Biochemist: What is the starting design, and how does it sit on its target?

Structural biologist: It is an antibody Fv against a DUF6457 domain-containing protein from Demequina, possibly just one domain of it.

Target sequence: MTEPATLDDWTAAVEAALGLAPGTVDTDAVLDLVREVAHGVMRPAGPIAAYLVGYAAGAARTDPHDGILAVEELVNGWESP

Starting heavy and light chains: VH: QVQLQQSGAELVRPGTSVKVSCKASGYNFKYLTIQWIKQRPGQGLEWIGVIYPKFDKIDYNANFKGKATLTADKSSSIVYMQLSSLTSDDSAVYFCARIDVALGYAFAYWGQGTTLTVSS VL: DVVMTQTPLSLPVSLGDQASISCSSSQSVLNGLGINQLHWYLQKPGQSPKLLIYKASDRFSGVPDRFSGSGSGTYFTLKISRVEAEDLGVYFCSQSLFRPYTFGGGTKLEIK

Here is the predicted structure of the unmutated complex.
């Protein structure tokens, strides 16, 4: 009998499949980012913002938390209808 | 206007510790990150590390692990750097600064600096 | 660590002269998006450094157009077309592609 896979199990499997070190993603920070973007802009913008943050951090060899904070600050100044 | 205000100059004895503060104003604390940089005459500028208070995350230059400890008081928007086991090599001006991601991670905003003098 | 090397260490000038400062890096600072994570700062006496040029060639807000940056990869130049008294001080380059972030040793722009 197997236990249901956790989000941590899934995340670790994706990290391994992509050749990333264990713990590459800060899951809580990314989920918070997606929640803030979805609320402050619109739901589909959340996954797009997460993708762009990851892409920018990889290309610039920077900590993704810098991009997360920059996008969250942008959301804070964004005018919602 | 974004401003980083640092605590005043310190004169301390070798072997002691000191705590330097950096208070941010003019922007939302939620997005606070603070970089620390050491400047000695003739030694140039050295990056010490960065603190992300929202994430309780700190990254140190390996040369400053064990020397510098970064902490934050989230309620007051103040970040601290403690320097331990002080020697004359720690005598320097210490800056807090903030990077700007859109500017290619340049140090866009700097505090005024805190002069530390370690003497017997 | 990426070593940033500036030349010259001291640059004496007369007001109105052109000045040129070089910065080289021990590794390319061109990122995967084709952007050079190379920046220039001016530190006037008794002050903190202030950003002048970011991404090798872009002027920061309020920086006069007599300042220009150029270069890519491992070699970069900052030029001042007509030096004014307010331009005197120590110039630093820095890279932000590799942690620890590192700075050049500085170039002092001073009156002859």
């Amino acid at each position: 009998m197997t236990e249901p896979a956790t989000l941590d199990d899934w995340t670790a499997a994706v990290e391994a499949a992509l050749g990333l070190a264990p713990g590459t993603v800060d899951t809580d920070a990314v989920l918070d980012l997606v929640r803030e973007v979805a609320h402050g802009v619109m739901r589909p913008a959340g996954p797009i913002a997460a993708y762009l943050v990851g892409y920018a951090a990889g290309a610039a060899r920077t900590d993704p938390h810098d991009g997360i904070l920059a996008v969250e600050e942008l959301v804070n100044g964004w005018e919602s209808p | 206007q974004v401003q980083l205000q640092q605590s005043g100059a310190e004169l301390v004895r070798p072997g002691t510790s000191v705590k330097v503060s950096c208070k941010a104003s003019g922007y939302n604390f939620k997005y606070l990150t603070i970089q620390w940089i050491k400047q000695r005459p003739g030694q140039g500028l050295e990056w010490i590390g960065v603190i992300y208070p929202k994430f309780d995350k700190i990254d140190y230059n390996a040369n400053f692990k064990g020397k510098a400890t970064l902490t934050a008081d989230k309620s007051s928007s103040i970040v601290y750097m403690q320097l331990s086991s002080l020697t004359s090599d720690d005598s320097a001006v210490y800056f807090c600064a903030r990077i700007d991601v859109a500017l290619g991670y340049a140090f866009a905003y700097w505090g005024q600096g805190t002069t530390l003098t370690v003497s017997s | 660590d990426v070593v940033m090397t500036q030349t010259p260490l001291s640059l004496p000038v007369s007001l109105g002269d052109q000045a040129s400062i070089s910065c080289s890096s021990s590794q390319s600072v061109l990122n995967g998006l084709g952007i050079n994570q190379l920046h220039w700062y001016l530190q006037k006496p008794g002050q903190s450094p202030k950003l002048l040029i970011y991404k090798a060639s872009d002027r920061f807000s309020g920086v006069p157009d007599r300042f220009s940056g150029s270069g890519s990869g491992t070699y970069f130049t900052l030029k001042i077309s007509r030096v004014e008294a307010e331009d005197l001080g120590v110039y630093f380059c820095s890279q932000s592609l590799f942690r620890p972030y590192t700075f050049g040793g500085g170039t002092k722009l001073e009156i002859k």

Numbering is sequential along each chain, not by an antibody scheme. All structures and changes in binding here are computed, and none is confirmed by measurement.

The heavy chain covers an acidic, largely helical surface. Heavy Lys30, Lys54, Lys57 and Arg98 form salt bridges there, heavy Tyr52 hydrogen-bonds to target Asp66, and heavy Phe55 lies against target Ala29, His65 and Leu69. The light chain mainly meets target Ala59, Ala60 and Arg61, where a helix runs into a loop.

Biochemist: What happens with heavy Tyr105Phe and light Leu33Tyr?

Structural biologist: The predicted effect is neutral, so the starting design remains the current lead. In CDR-H3, removing the hydroxyl costs the hydrogen bond to target Thr62 and the contact with Ala60. Light Tyr33 trades target Tyr55 for Ala60. The pair is tolerated, though opposing effects could be cancelling.

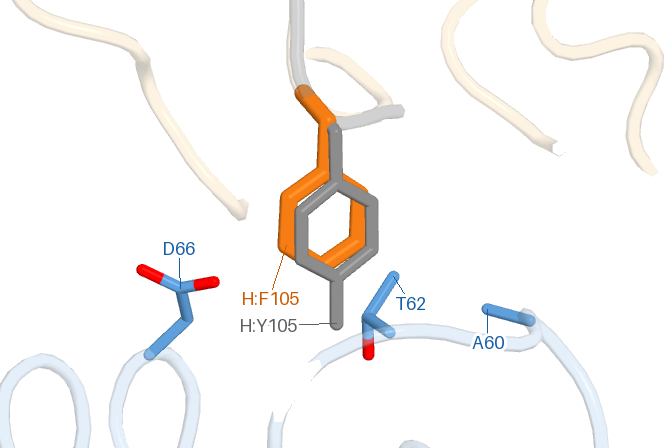
Heavy Tyr105Phe beside target Ala60, Thr62 and Asp66, with the old side chain gray, the new one orange and target residues blue. Only one of the repeated predictions is pictured each time, with dashes for its possible hydrogen bonds; the text goes by what most predictions agree on, which may be fewer bonds.

Biochemist: And heavy Tyr27Trp with heavy Tyr105His?

Structural biologist: This is a better predicted binder and becomes the current lead. Heavy His105 hydrogen-bonds to target Asp66, whereas the tyrosine bonded to Thr62. An imidazole suits a carboxylate, which may explain the gain. However, heavy Trp27 in CDR-H1 now grazes target Glu73, and light Arg99 adds a salt bridge to target Asp63, so the credit is uncertain.

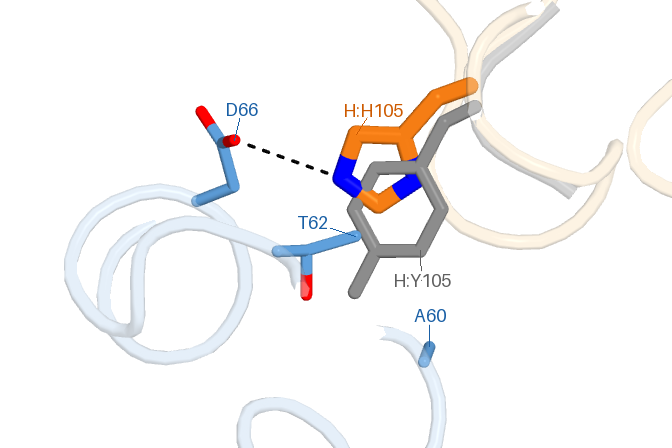
Heavy Tyr105His with target Ala60, Thr62 and Asp66.

Biochemist: How does heavy Leu32Arg fare with light Gly32Ser?

Structural biologist: The pair is expected to reduce affinity. Heavy Arg32 gives up a faint contact with target Leu69 and pairs with Glu73, but heavy Arg98 loses that same partner. Heavy Lys30 and light Arg99 also lose bridges. Light Ser32 keeps the backbone hydrogen bond to target Ala59. The new charge may simply displace an existing one.

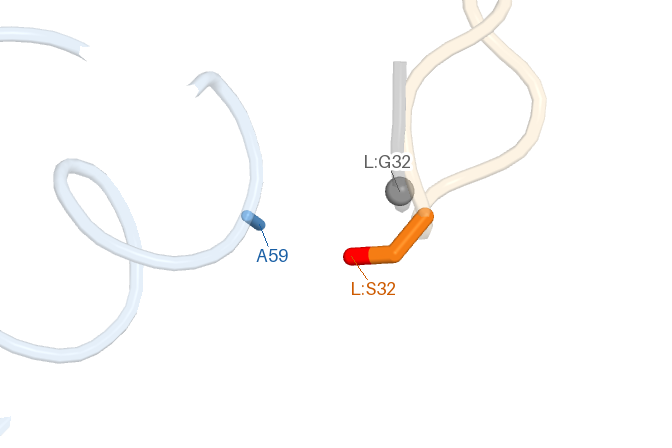
Light Gly32Ser next to target Ala59.

Biochemist: What about heavy Phe55Glu and light Asn31Ile?

Structural biologist: That design is far inferior by the score. In CDR-H2, glutamate retains target His65 but loses Ala29 and Leu69, and a charge probably suits that nonpolar patch poorly. In CDR-L1, Ile31 adds contact with target Ala59, while neighboring light Gly32 and Leu33 lose their hold on it. Either mutation could be responsible.

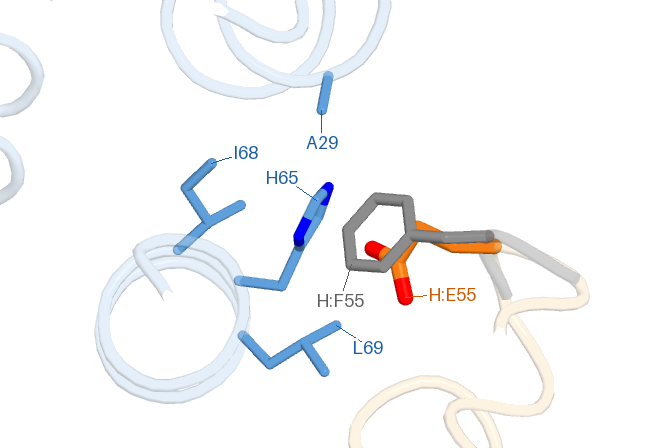
Heavy Phe55Glu with target Ala29, His65, Ile68 and Leu69.

Biochemist: Suppose light Asn31Tyr is combined with light Arg99Lys?

Structural biologist: The predicted effect is strongly negative. The tyrosine spreads from target Ala60 to Ala59 and Arg61, but light Leu33 comes away from target Tyr55. In CDR-L3, lysine bridges only target Asp63, where arginine's broader guanidinium also reached Asp66. Both substitutions at light 31 coincide with lost neighboring contacts, hinting that this loop accommodates bulk poorly.

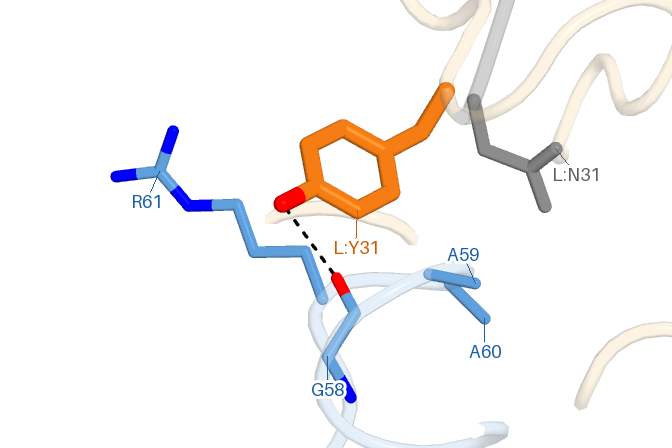
Light Asn31Tyr alongside target Gly58, Ala59, Ala60 and Arg61.

Biochemist: What do heavy Tyr52Phe and heavy Phe55Leu do?

Structural biologist: They make a much poorer predicted binder. Heavy Phe52 stays against target His65 and Asp66 and adds Leu69, but has no hydroxyl to bond with Asp66. Heavy Leu55 no longer reaches target Ala29. Both changes are conservative on paper, yet each removes a specific interaction.

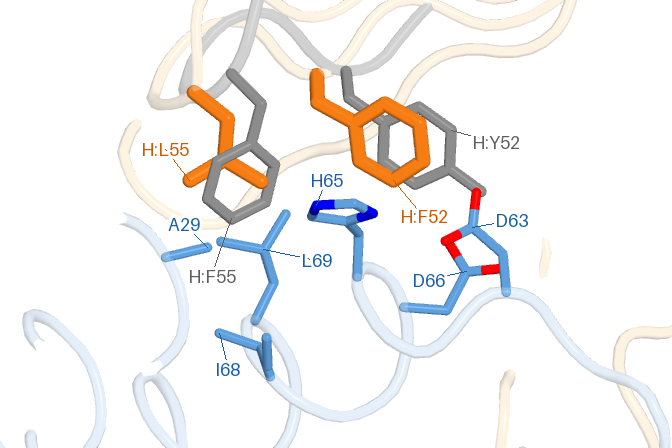
Heavy Tyr52Phe and Phe55Leu with target Ala29, Asp63, His65, Asp66, Ile68 and Leu69.

Biochemist: And heavy Phe55Val alone?

Structural biologist: It is expected to reduce affinity. Valine keeps only target His65, losing Ala29 and Leu69. This isolates the position and suggests that being hydrophobic is not enough: the side chain needs the reach of a ring to span the patch.

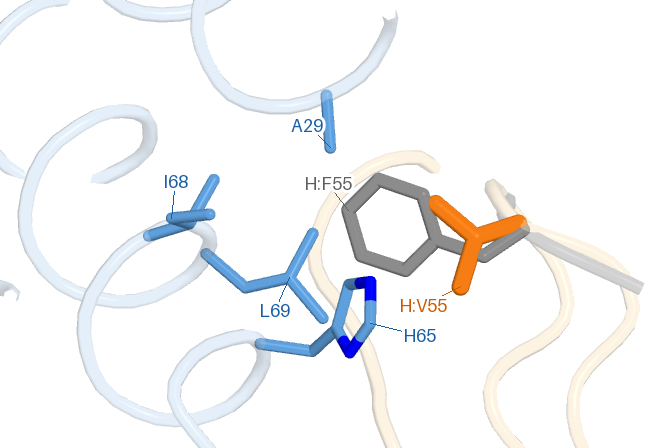
Heavy Phe55Val with target Ala29, His65, Ile68 and Leu69.

Biochemist: Where do heavy Tyr52His and heavy Arg98Gly leave the design?

Structural biologist: Far inferior to the current lead by the score. Heavy His52 preserves the hydrogen bond to target Asp66, though it lies less closely against that residue. Glycine in CDR-H3 abandons the salt bridge with target Glu73, and light Arg99 loses both of its bridges. Weaker charge pairing and a more flexible loop are plausible causes.

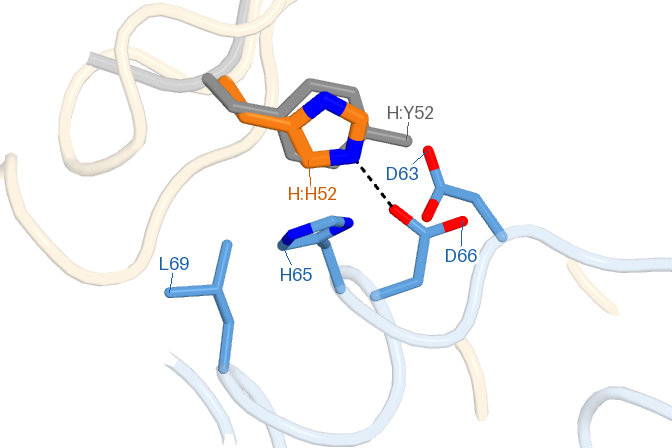
Heavy Tyr52His near target Asp63, His65, Asp66 and Leu69.

Biochemist: What comes of heavy Asn28Thr with heavy Thr33Ala?

Structural biologist: The predicted effect is positive, and both mutations enter the current lead. These CDR-H1 residues are peripheral: Thr28 newly brushes target Asn76, and Ala33, like the threonine before it, only skims target Asp66 and Leu69. Heavy Phe55 gains target Ile68, but that also occurs in losing designs, so the contacts do not really explain the improvement.

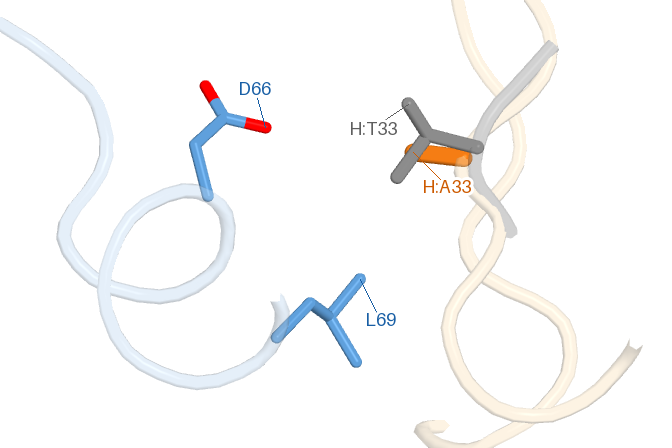
Heavy Thr33Ala near target Asp66 and Leu69.

Biochemist: What does light Leu97Tyr do by itself?

Structural biologist: It is expected to enhance affinity and is carried forward. Leucine in CDR-L3 rested against target Arg61. Tyrosine covers Ala60 too and adds a backbone hydrogen bond with Arg61, while light Gln37 bonds to the target Ala60 backbone. This closer fit apparently outweighs light Arg99 losing both salt bridges and heavy Asp59 approaching the like-charged target Asp63.

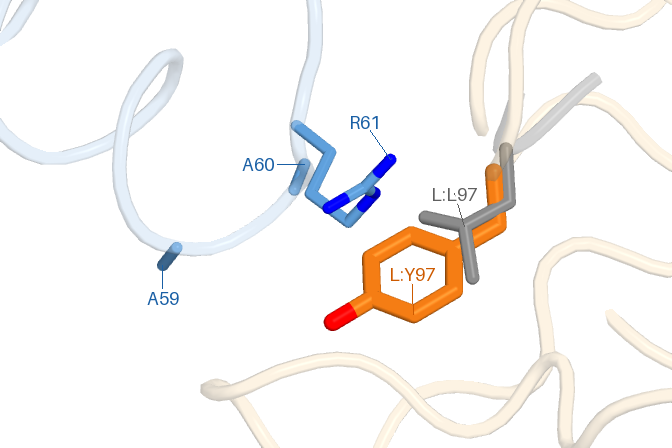
Light Leu97Tyr with target Ala59, Ala60 and Arg61.

Biochemist: How about heavy Lys54Arg and light Tyr101Leu?

Structural biologist: The design is about level by the score, so the current lead stands. Heavy Arg54 keeps the bridges to target Asp32 and Glu72 but loses Leu69. Light Leu101 drops a marginal contact with target Asp66. At heavy 54, positive charge seems to matter more than which residue supplies it.

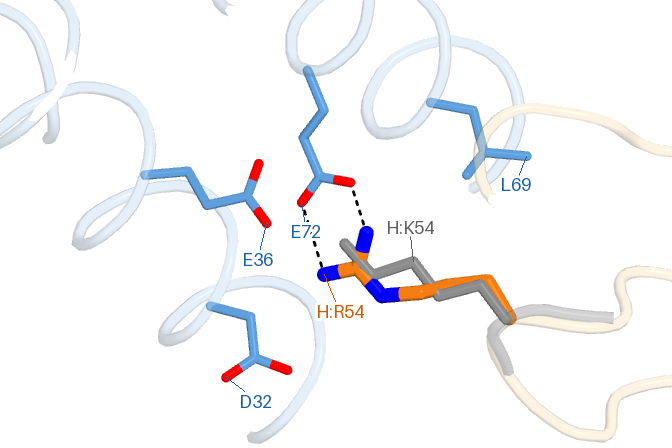
Heavy Lys54Arg among target Asp32, Glu36, Leu69 and Glu72.

Biochemist: And heavy Tyr31Asp together with heavy His105Phe?

Structural biologist: They are expected to reduce affinity sharply. Heavy Tyr31 in CDR-H1 lies across target Glu72, Glu73 and Asn76, whereas aspartate hardly reaches Asn76 and is probably repelled by the glutamates. Heavy Phe105 stays against target Thr62 and Asp66 without the hydrogen bond. Light Arg99 regains its bridges, but that does not rescue the design.

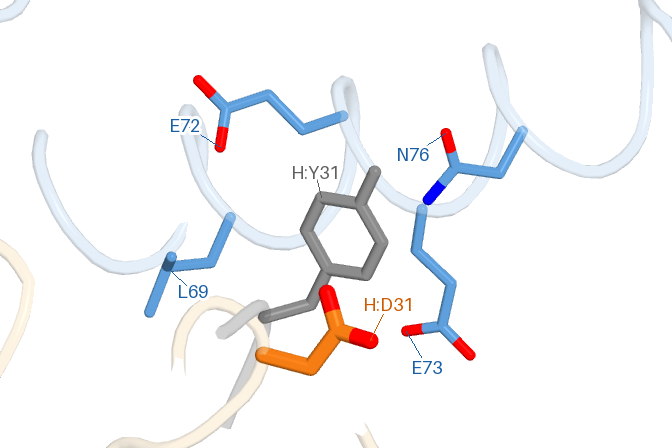
Heavy Tyr31Asp with target Leu69, Glu72, Glu73 and Asn76.

Biochemist: What is the result of heavy Tyr31Arg with heavy Val101Lys?

Structural biologist: This is a far poorer predicted binder. Despite the acidic surroundings, neither new charge forms a salt bridge. Heavy Arg31 makes only glancing contacts, heavy Lys101 in CDR-H3 keeps target Asp66 but loses Ala70, and heavy Arg98 parts from target Glu73. Neither charge at heavy 31 reproduces the tyrosine's packing, which suggests that its flat ring matters.

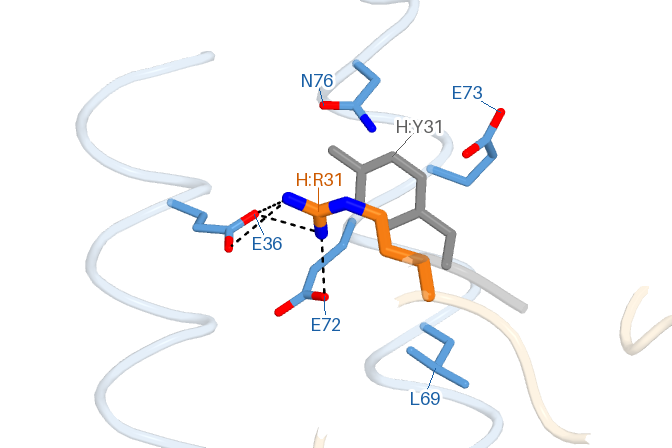
Heavy Tyr31Arg with target Glu36, Leu69, Glu72, Glu73 and Asn76.

Biochemist: What about heavy Tyr52Ser and heavy His105Gln?

Structural biologist: The predicted effect is negative. Serine has a hydroxyl but seems too short to use it, losing the hydrogen bond to target Asp66 and the packing against His65 and Leu69. Heavy Gln105 sits loosely along target Ala60 to Asp63. Both hydrogen bonds to target Asp66 disappear, and new contacts from heavy Lys57 and Val101 do not compensate.

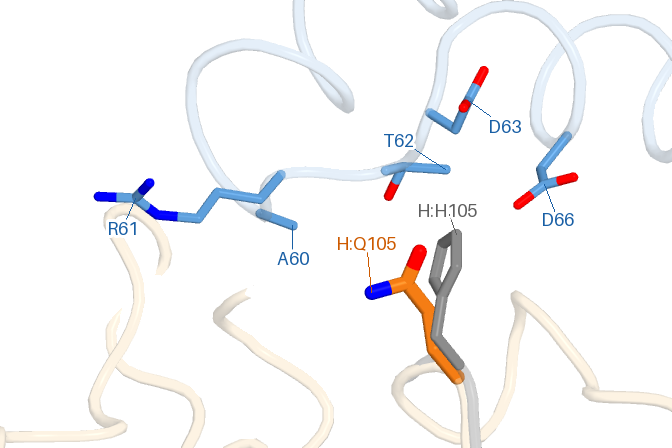
Heavy His105Gln with target Ala60, Arg61, Thr62, Asp63 and Asp66.

Biochemist: How do light Phe98Tyr and light Tyr101Phe compare?

Structural biologist: Predicted affinity is essentially unchanged, and neither is kept. Either ring at light 98 rests against target Arg61, while light Phe101 loses only a faint touch on target Asp66. These CDR-L3 hydroxyls appear to matter little.

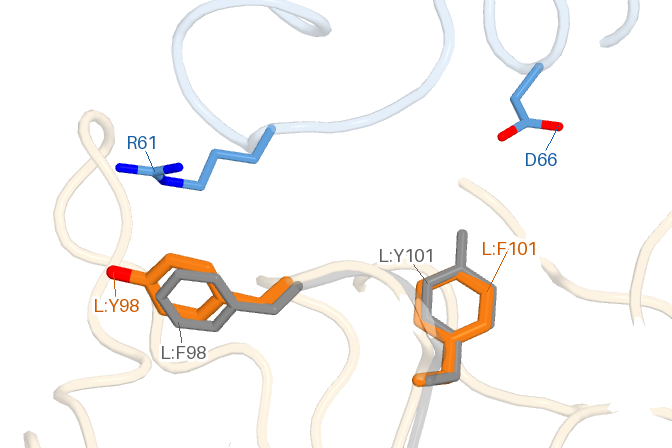
Light Phe98Tyr and Tyr101Phe with target Arg61 and Asp66.

Biochemist: And heavy His105Phe with the reversion light Tyr97Leu?

Structural biologist: That design is inferior by the score. Phenylalanine again cannot hydrogen-bond to target Asp66. Leucine only skims target Ala60 and Arg61, and the backbone bonds involving light 97 and Gln37 vanish. Light Arg99's bridges return, but the result fits the earlier gain from light Tyr97.

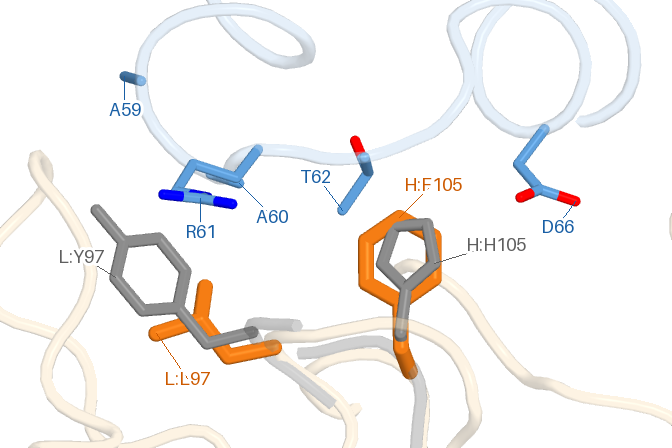
Heavy His105Phe and light Tyr97Leu with target Ala59, Ala60, Arg61, Thr62 and Asp66.

Biochemist: What happens with heavy Arg98Lys and light Tyr97Glu?

Structural biologist: It is a poorer predicted binder. Light Glu97 forms a salt bridge with target Arg61 but gives up Ala60 and the backbone hydrogen bond. Heavy Lys98 keeps its charge yet loses target Glu73, perhaps for lack of arginine's reach. The losses cannot be assigned to either mutation alone.

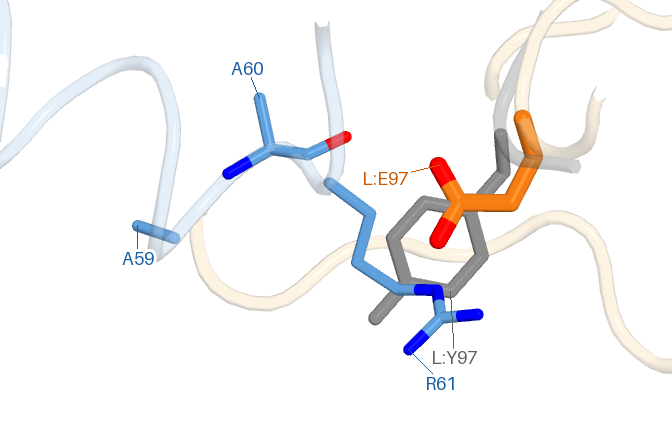
Light Tyr97Glu with target Ala59, Ala60 and Arg61.

Biochemist: Which design is best overall?

Structural biologist: The one carrying heavy Tyr27Trp, Asn28Thr, Thr33Ala and Tyr105His, plus light Leu97Tyr. It is a far better predicted binder than the start, with a confidently modelled interface.

Final heavy and light chains: VH: QVQLQQSGAELVRPGTSVKVSCKASGWTFKYLAIQWIKQRPGQGLEWIGVIYPKFDKIDYNANFKGKATLTADKSSSIVYMQLSSLTSDDSAVYFCARIDVALGHAFAYWGQGTTLTVSS VL: DVVMTQTPLSLPVSLGDQASISCSSSQSVLNGLGINQLHWYLQKPGQSPKLLIYKASDRFSGVPDRFSGSGSGTYFTLKISRVEAEDLGVYFCSQSYFRPYTFGGGTKLEIK

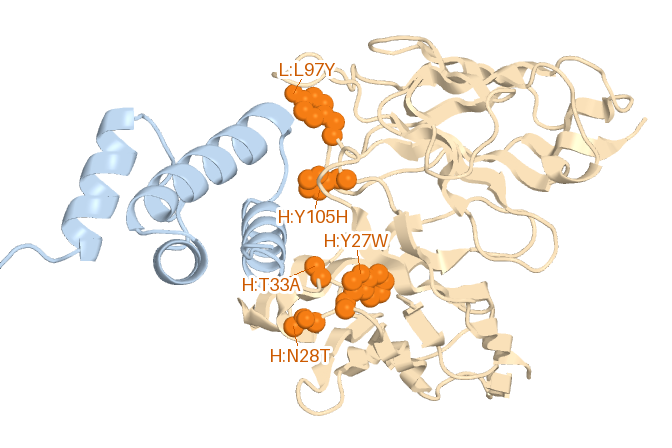
The whole final complex, with the target pale blue, the binder pale orange and side chains that differ from the start as orange spheres.

Biochemist: So what does this target want from a binder?

Structural biologist: The predictions favor aromatic rings supported by well-placed polar contacts. Heavy Phe55 spans target Ala29, His65, Ile68 and Leu69, and heavy Tyr31 covers target Glu72, Glu73 and Asn76. Light Tyr97 fits against target Ala60 and Arg61, with either phenylalanine or tyrosine beside it at light 98. Target Asp66 appears best served by rings that also donate hydrogen bonds, heavy Tyr52 and His105.

They also favor lysine or arginine at heavy 54 for target Asp32 and Glu72, and arginine at heavy 98 for target Glu73. The evidence is cleanest for heavy 55 and light 97, which were each changed alone.

They argue against shrinking those rings or replacing them with charges, adding bulk at light 31, and adding positive residues merely because the target is acidic. In these models, an extra salt bridge seldom makes up for lost packing and hydrogen bonds.